This walk-through follows a nanobody, the binder, as its residues are replaced against the target, a winged helix-turn-helix domain-containing protein from Planctomycetota.

Target sequence: MATAVPTSCVTHIGDTAGIVWQILSKSGPMSMAMLVKVVGEPRDSVMQALGWLAREDKICIDEEGRRRTVSLKRP

Starting nanobody sequence: QVQLVESGGGLVQSGDSLRLSCTASGRFSSLTINGWYRQAPGKRRELVADILSRYYITYADSVKGRFTISRDNTKDTVYLQMNSLKPEDTAVYYCNAYNFREEEHYWGKGTQVTVSS

Computed backbone of the complex, before any changes:
């Protein structure tokens, strides 16, 4: 049986969360649409990473009308 | 032992080019090499270029148009192509990686770039 060993959920989501964290650290607040674009991963992967960061209490997602803005909580 | 390995530095003349490379070796797991910093004598370490994703690349103003950062994901190697080198580019160049889960930066030992007039 030829089996591809899948990347673990923790590894994949954690790696994407690291990219998101670092981009927000440099850019400051960013719209959710732009964040997905600049991260360069599938939208679902970025949403999983945002869930990880939110569980770690590291981000805010603020709504202004129909726009959502993602920002880091204060270090 | 876990190390970031820089290569490609040297002594060159003003106007020359160099290409630096950085590869993770050893037991690095889930580390992403972010890019390059440099430190000249008596100065603070400063960002030269980083590549956080293929769509998010940052350059210091002093190197824009002259330096190009790129990544070869198949080998987890990050390159810095340095063209039109100037004496003020003289510094030790360090590559940097960040481990988000441990919240730690990792640095290479650095490679000296010296640009004579």
């Amino acid at each position: 049986m030829a089996t591809a060993v899948p990347t673990s959920c923790v590894t994949h989501i954690g790696d994407t969360a690291g990219i998101v964290w670092q981009i927000l650290s440099k850019s400051g607040p960013m719209s959710m649409a732009m964040l997905v674009k600049v991260v360069g991963e599938p939208r679902d992967s970025v949403m999983q990473a945002l869930g990880w960061l939110a569980r770690e209490d590291k981000i805010c997602i603020d709504e202004e009308g129909r726009r959502r803005t993602v920002s880091l909580k204060r270090p | 032992q876990v190390q970031l390995v820089e290569s490609g530095g040297g002594l060159v003349q003003s106007g020359d080019s160099l290409r630096l490379s950085c590869t993770a070796s050893g037991r690095f797991s889930s580390l992403t090499i972010n890019g390059w910093y440099r430190q000249a004598p008596g100065k603070r370490r400063e960002l030269v270029a980083d590549i956080l994703s293929r769509y998010y690349i940052t350059y210091a103003d002093s190197v824009k148009g002259r330096f190009t950062i790129s990544r070869d994901n198949t080998k987890d190697t990050v390159y810095l192509q340095m063209n039109s080198l100037k004496p003020e580019d003289t510094a030790v160049y360090y590559c940097n990686a960040y481990n988000f889960r441990e919240e730690e930066h990792y640095w290479g030992k650095g490679t000296q770039v010296t640009v004579s007039s």

Numbers run sequentially along each chain. Every structure and every outcome described here is computed; none has been measured in the laboratory.

Domains of this family commonly bind DNA. The site on this one is mostly helical. One stretch, from D15 to S27, offers nonpolar I19, W21 and I23 beside polar Q22 and positive K26. V38 and V39 form a second greasy patch with G40 next to it, and W52, L53 and E56 lie on another helix, near the positive loop residue K58. The nanobody meets this surface mainly with CDR2 (D50, L52, S53, Y55, Y56, T58) and CDR3 (Y98, F100, E103), while N34 in CDR1 hydrogen-bonds to target Q22. This starting nanobody is the first reference.

The first mutant is Y56T. In the reference, Y56 in CDR2 lies against target I23, K26, S27 and V38. With T in its place, binding to the target drops sharply, per the model, and the reference stays. The modelled complex is too uncertain to give T56 any contacts. A likely reason is that T is too small to cover the surface the aromatic ring covered.

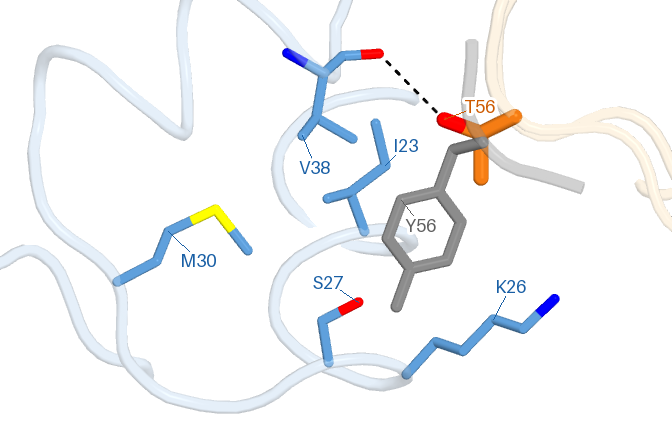
Close-up of Y56T, with the old side chain gray, the new one orange, and target residues I23, K26, S27, M30 and V38 blue. Here and below, any dashes link polar atoms that lie close in one sampled model; only those that persist from model to model count as bonds in the text.

Next comes L52Y, also in CDR2. L52 rests on target Q22 and I23. Summary for L52Y: a large setback, as predicted, so L52 is kept. No reliable placement emerges for Y52. Perhaps the larger, more polar side chain does not fit where a compact aliphatic one did.

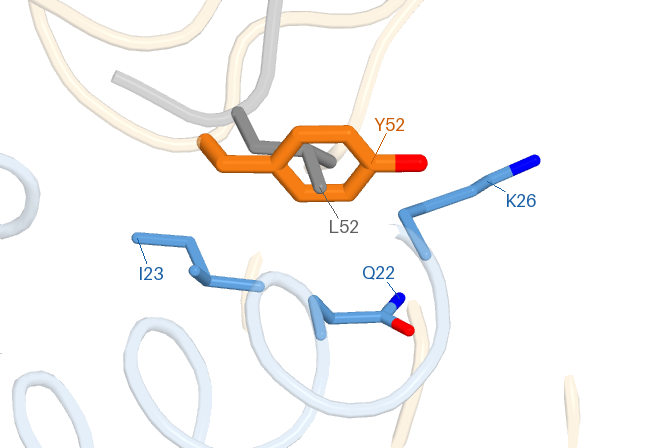
Close-up of L52Y, with target residues Q22, I23 and K26.

D50N changes a charged CDR2 residue. D50 forms a salt bridge with target K26. Next to the reference, the D50N mutant is predicted to bind the target worse, and D50 stays. The model gives N50 no dependable contacts. N is close to D in size but carries no charge, so the lost attraction to K26 probably matters.

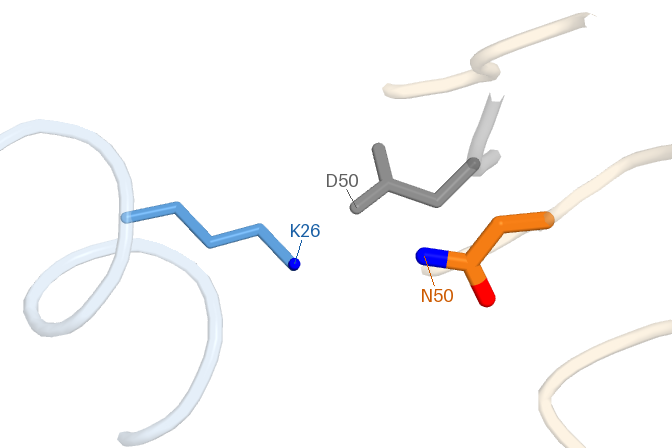
Close-up of D50N, with target residue K26.

Y56K returns to the tyrosine that covers I23, K26, S27 and V38. Should Y56K be adopted, the model expects the target to be held far more weakly; the reference is unchanged. K56 cannot be placed with confidence. The replacement loses the ring and brings a positive charge toward K26, which likely repels it.

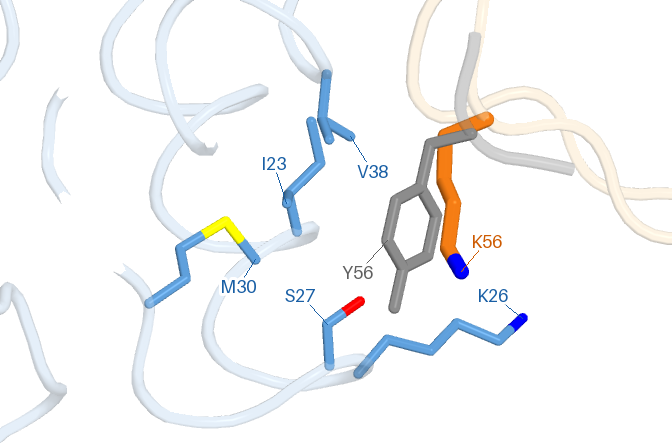
Close-up of Y56K, with target residues I23, K26, S27, M30 and V38.

F100W moves to CDR3. F100 sits among target A17, G18, W21, W52, L53 and K58. With W there, binding to the target rises, per the model, and F100W is carried forward. W100 keeps all those neighbors except K58 and adds a hydrogen bond to the backbone of G14. Elsewhere, binder R27 gains a salt bridge with D15, and S29 touches V10 and pairs backbone to backbone with D15. The larger aromatic surface of W probably suits this nonpolar region.

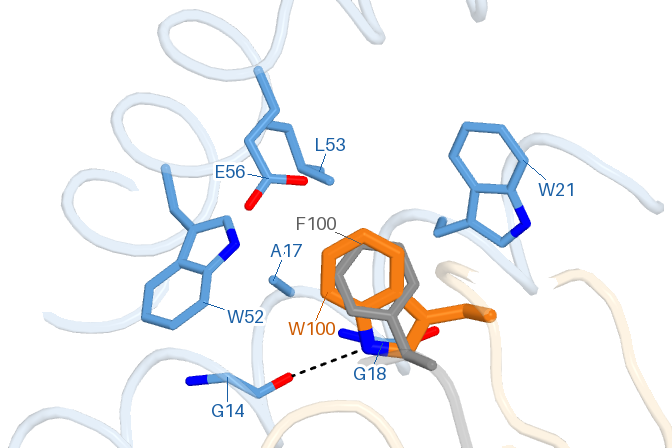
Close-up of F100W, with target residues G14, A17, G18, W21, W52, L53 and E56.

R27I removes the CDR1 arginine that now forms the salt bridge with target D15. Summary for R27I: an improvement, by prediction, and it joins the reference. I27 makes no lasting contact with the target. The S29 contacts disappear, as does the W100 hydrogen bond to G14, while W100 now reaches Q22 and K58. On balance these contacts do not clearly explain the gain; they suggest only that the R27 salt bridge is dispensable.

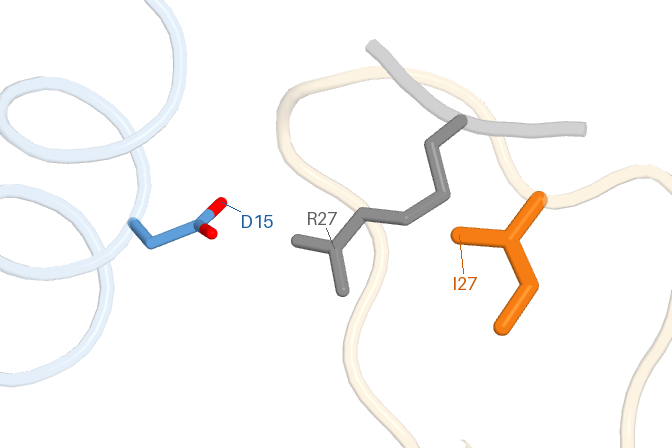
Close-up of R27I, with target residue D15.

Y55N tests another CDR2 tyrosine, one that lies on target V38 and G40. Next to the reference, the Y55N mutant is predicted to bind the target about equally well, so Y55 is retained. N55 still touches V38 and hydrogen-bonds to the backbone of K37, while Y56 gains a hydrogen bond to S27. The new polar contacts may offset the lost ring.

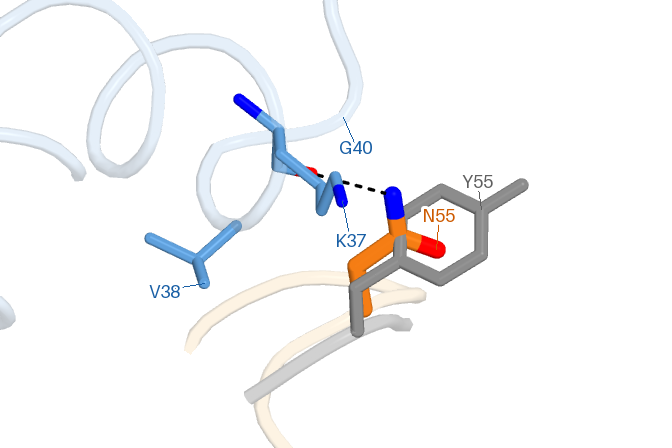
Close-up of Y55N, with target residues K37, V38 and G40.

Y56H keeps a ring at position 56, but a smaller and more polar one. In the current reference, Y56 contacts target I23, K26 and V38. Should Y56H be adopted, the target will be held much more weakly, according to the model, and Y56 remains. H56 has no trustworthy position. An aromatic ring alone seems not to be enough here; its size and nonpolar character probably count too.

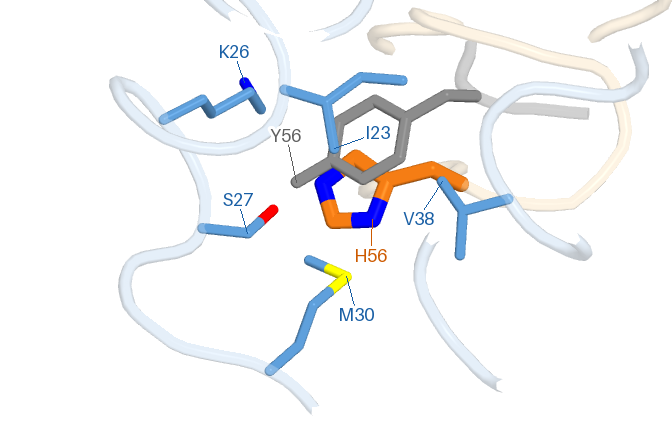
Close-up of Y56H, with target residues I23, K26, S27, M30 and V38.

Y56S puts a very small polar side chain in place of the same tyrosine, with its contacts to I23, K26 and V38. Binding to the target falls steeply, per the model, and the reference holds its place. S56 has no contacts that can be read with confidence. Like T, S is probably too small to replace the ring's coverage.

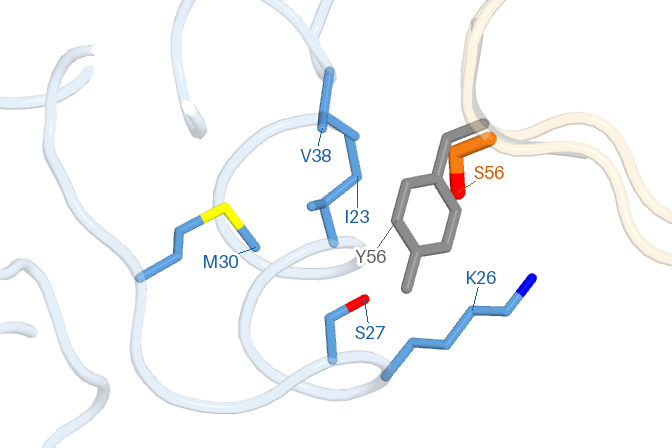
Close-up of Y56S, with target residues I23, K26, S27, M30 and V38.

The next mutant combines N34R, L52V and Y55F. N34 hydrogen-bonds to target Q22, L52 touches Q22, I23 and K26, and Y55 lies on V38 and G40. Summary for the trio: a predicted improvement, and all three replacements are carried forward. R34 keeps the hydrogen bond to Q22, although it sits near the like-charged K26. V52 and F55 keep their predecessors' contacts. Binder T32 loses its hydrogen bond to Q22, and S53 its contact with V39. The contacts do not show which replacement helps.

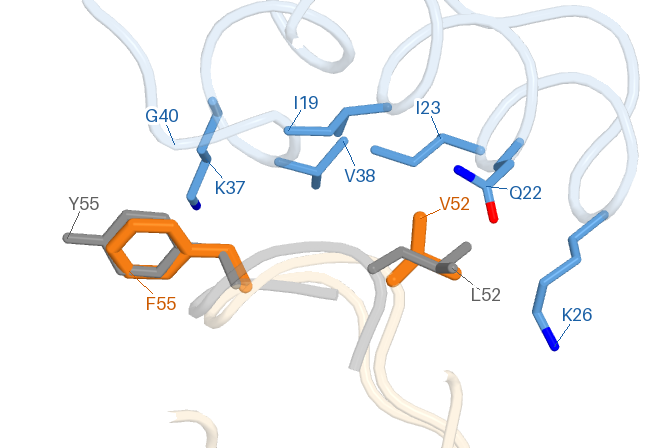
Close-up of L52V and Y55F, with target residues I19, Q22, I23, K26, K37, V38 and G40.

Another triple mutant carries T32Y, D50Y and R101L. T32 makes only slight contact with target Q22, D50 holds its salt bridge with K26, and R101 in CDR3 pairs with E56 while lying near the like-charged K58. Next to the reference, this mutant is predicted to bind the target far worse, and none of the three is kept. No new contacts can be assigned. Two charged residues that form salt bridges are lost together, a plausible cause, but the replacements are not separated.

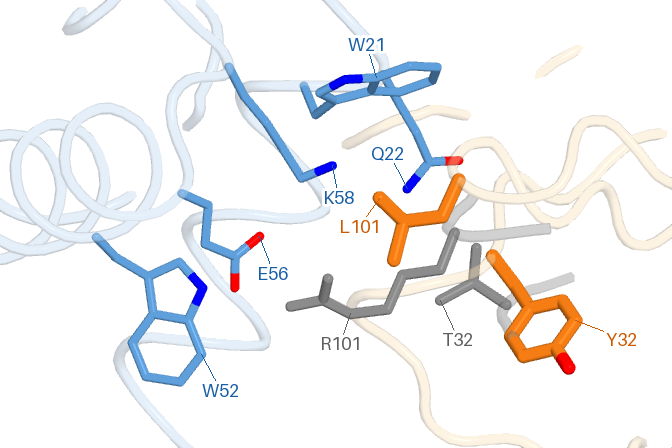
Close-up of R101L and T32Y, laid onto the earlier design's pose, with target residues W21, Q22, W52, E56 and K58.

Y56F removes only the hydroxyl from the tyrosine that touches I23, K26 and V38. Should Y56F be adopted, the target will be held about equally tightly, in the model's estimate, so Y56 stays. F56 keeps all three contacts, and binder R54 gains a hydrogen bond to the backbone of G40. The ring, rather than the hydroxyl, seems to do most of the work.

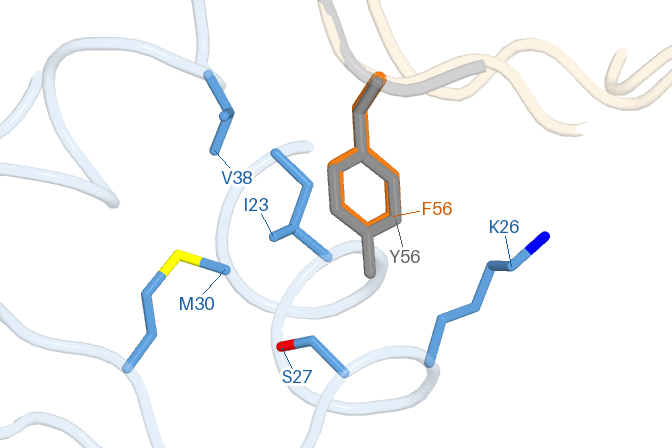
Close-up of Y56F, with target residues I23, K26, S27, M30 and V38.

F55N, T58N and W100F come together. F55 covers target V38 and G40, T58 makes a marginal contact with K26, and W100 lies against G18, W21, Q22 and L53. Binding to the target drops greatly, per the model, and the reference is unchanged. None of the new residues has a reliable pose. Less aromatic surface could be to blame, but this mutant cannot say which replacement does the harm.

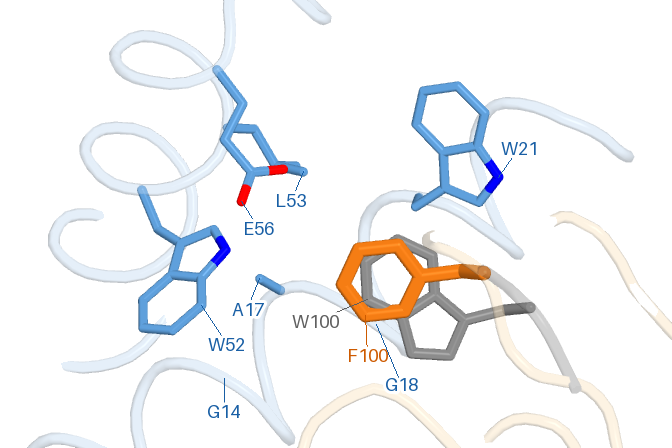
Close-up of W100F, with target residues G14, A17, G18, W21, W52, L53 and E56.

D50H, S53I and F55H alter three CDR2 positions. D50 forms the salt bridge with target K26, S53 hydrogen-bonds to the backbone of V38, and F55 lies on V38 and G40. Summary for this trio: a large predicted setback, and all three original residues stay. The new side chains cannot be placed confidently. Losing the negative charge at 50 may contribute, though the shares remain unknown.

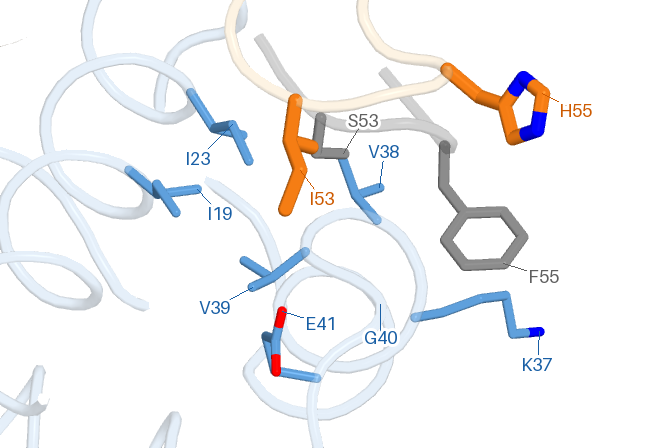
Close-up of S53I and F55H, with target residues I19, I23, K37, V38, V39, G40 and E41.

V52I lengthens the aliphatic side chain that touches target Q22, I23 and K26. Next to the reference, the V52I mutant is predicted to bind the target better, and it is carried forward. I52 gives up K26 but reaches I19 while keeping Q22 and I23, and R54 hydrogen-bonds to the backbone of G40. The slightly larger nonpolar side chain probably fills this greasy spot better.

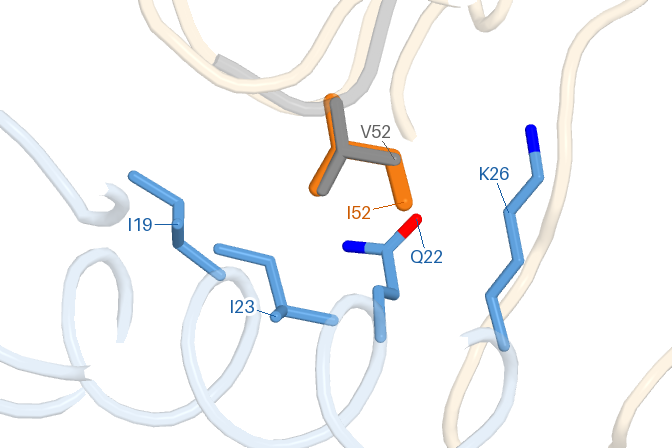
Close-up of V52I, with target residues I19, Q22, I23 and K26.

F55M exchanges a ring for a flexible nonpolar chain at the residue that covers V38 and G40. Should F55M be adopted, the target will be held about equally tightly, the model suggests, and F55 stays. M55 touches the same two residues, so nonpolar contact here may not require a ring.

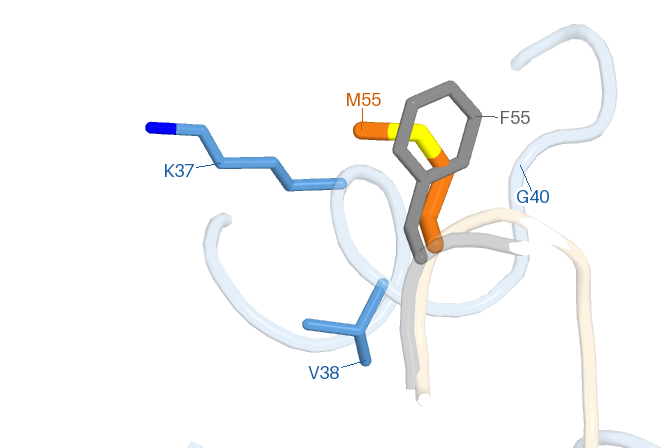
Close-up of F55M, with target residues K37, V38 and G40.

W100F is now tried alone. W100 touches target G18, W21, Q22, L53 and K58. Binding to the target drops sharply, per the model, and W100 is kept. F100 retains G18, W21 and Q22 but loses L53 and K58. Contacts elsewhere go too: I52 with I19, R54 with the G40 backbone, and the salt bridge between binder E103 and R74. The smaller ring probably covers too little of the site.

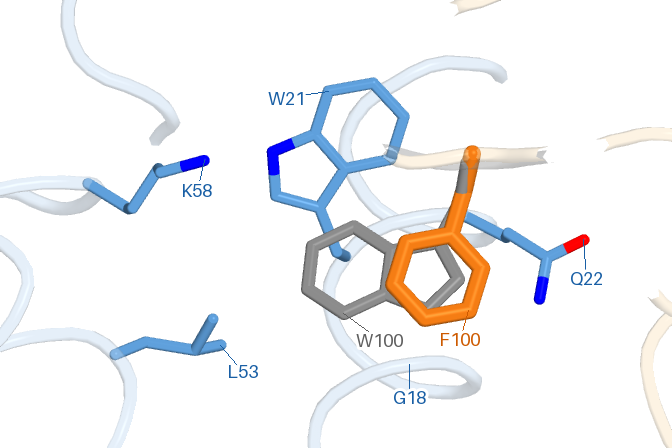
Close-up of W100F, with target residues G18, W21, Q22, L53 and K58.

The overall best is therefore the V52I mutant, which differs from the starting nanobody by R27I, N34R, L52I, Y55F and F100W. It is predicted to bind far better than the start.

Final nanobody sequence: QVQLVESGGGLVQSGDSLRLSCTASGIFSSLTIRGWYRQAPGKRRELVADIISRFYITYADSVKGRFTISRDNTKDTVYLQMNSLKPEDTAVYYCNAYNWREEEHYWGKGTQVTVSS

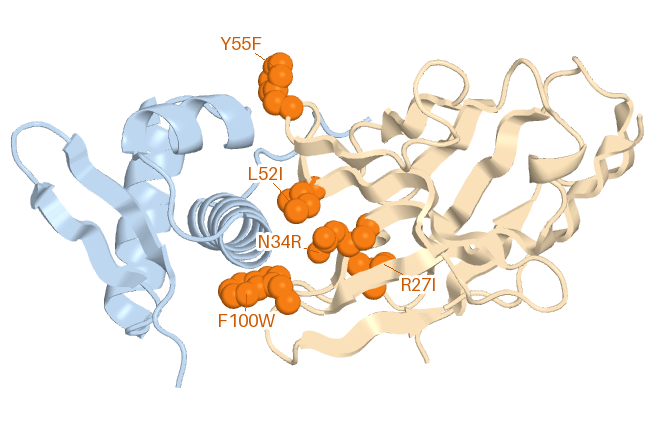
The whole final complex, with the target pale blue, the binder pale orange, and the side chains that differ from the start as orange spheres.

What the predictions favor for this target is a binder with two well-filled nonpolar contacts and a negative charge between them. At 100, a large aromatic side chain is needed: W is favored over F in both single comparisons. At 56, Y or F serves, while T, S, K and H all fail, so small, charged or strongly polar side chains are best avoided. At 52, a compact aliphatic residue suits I19, Q22 and I23; I is preferred to V, and bulky Y is disfavored. At 50, D answers K26, and N, without the charge, does worse; H and Y appear only in failed combinations.

Position 55 is more forgiving: F and M are predicted to be equivalent, and N matched Y in an earlier reference. H there is unresolved, as are the replacements at 32, 53, 58 and 101, which were never tested alone. R34 belongs to a favorable trio but has no separate credit. The gain from R27I cautions against assuming that every salt bridge helps.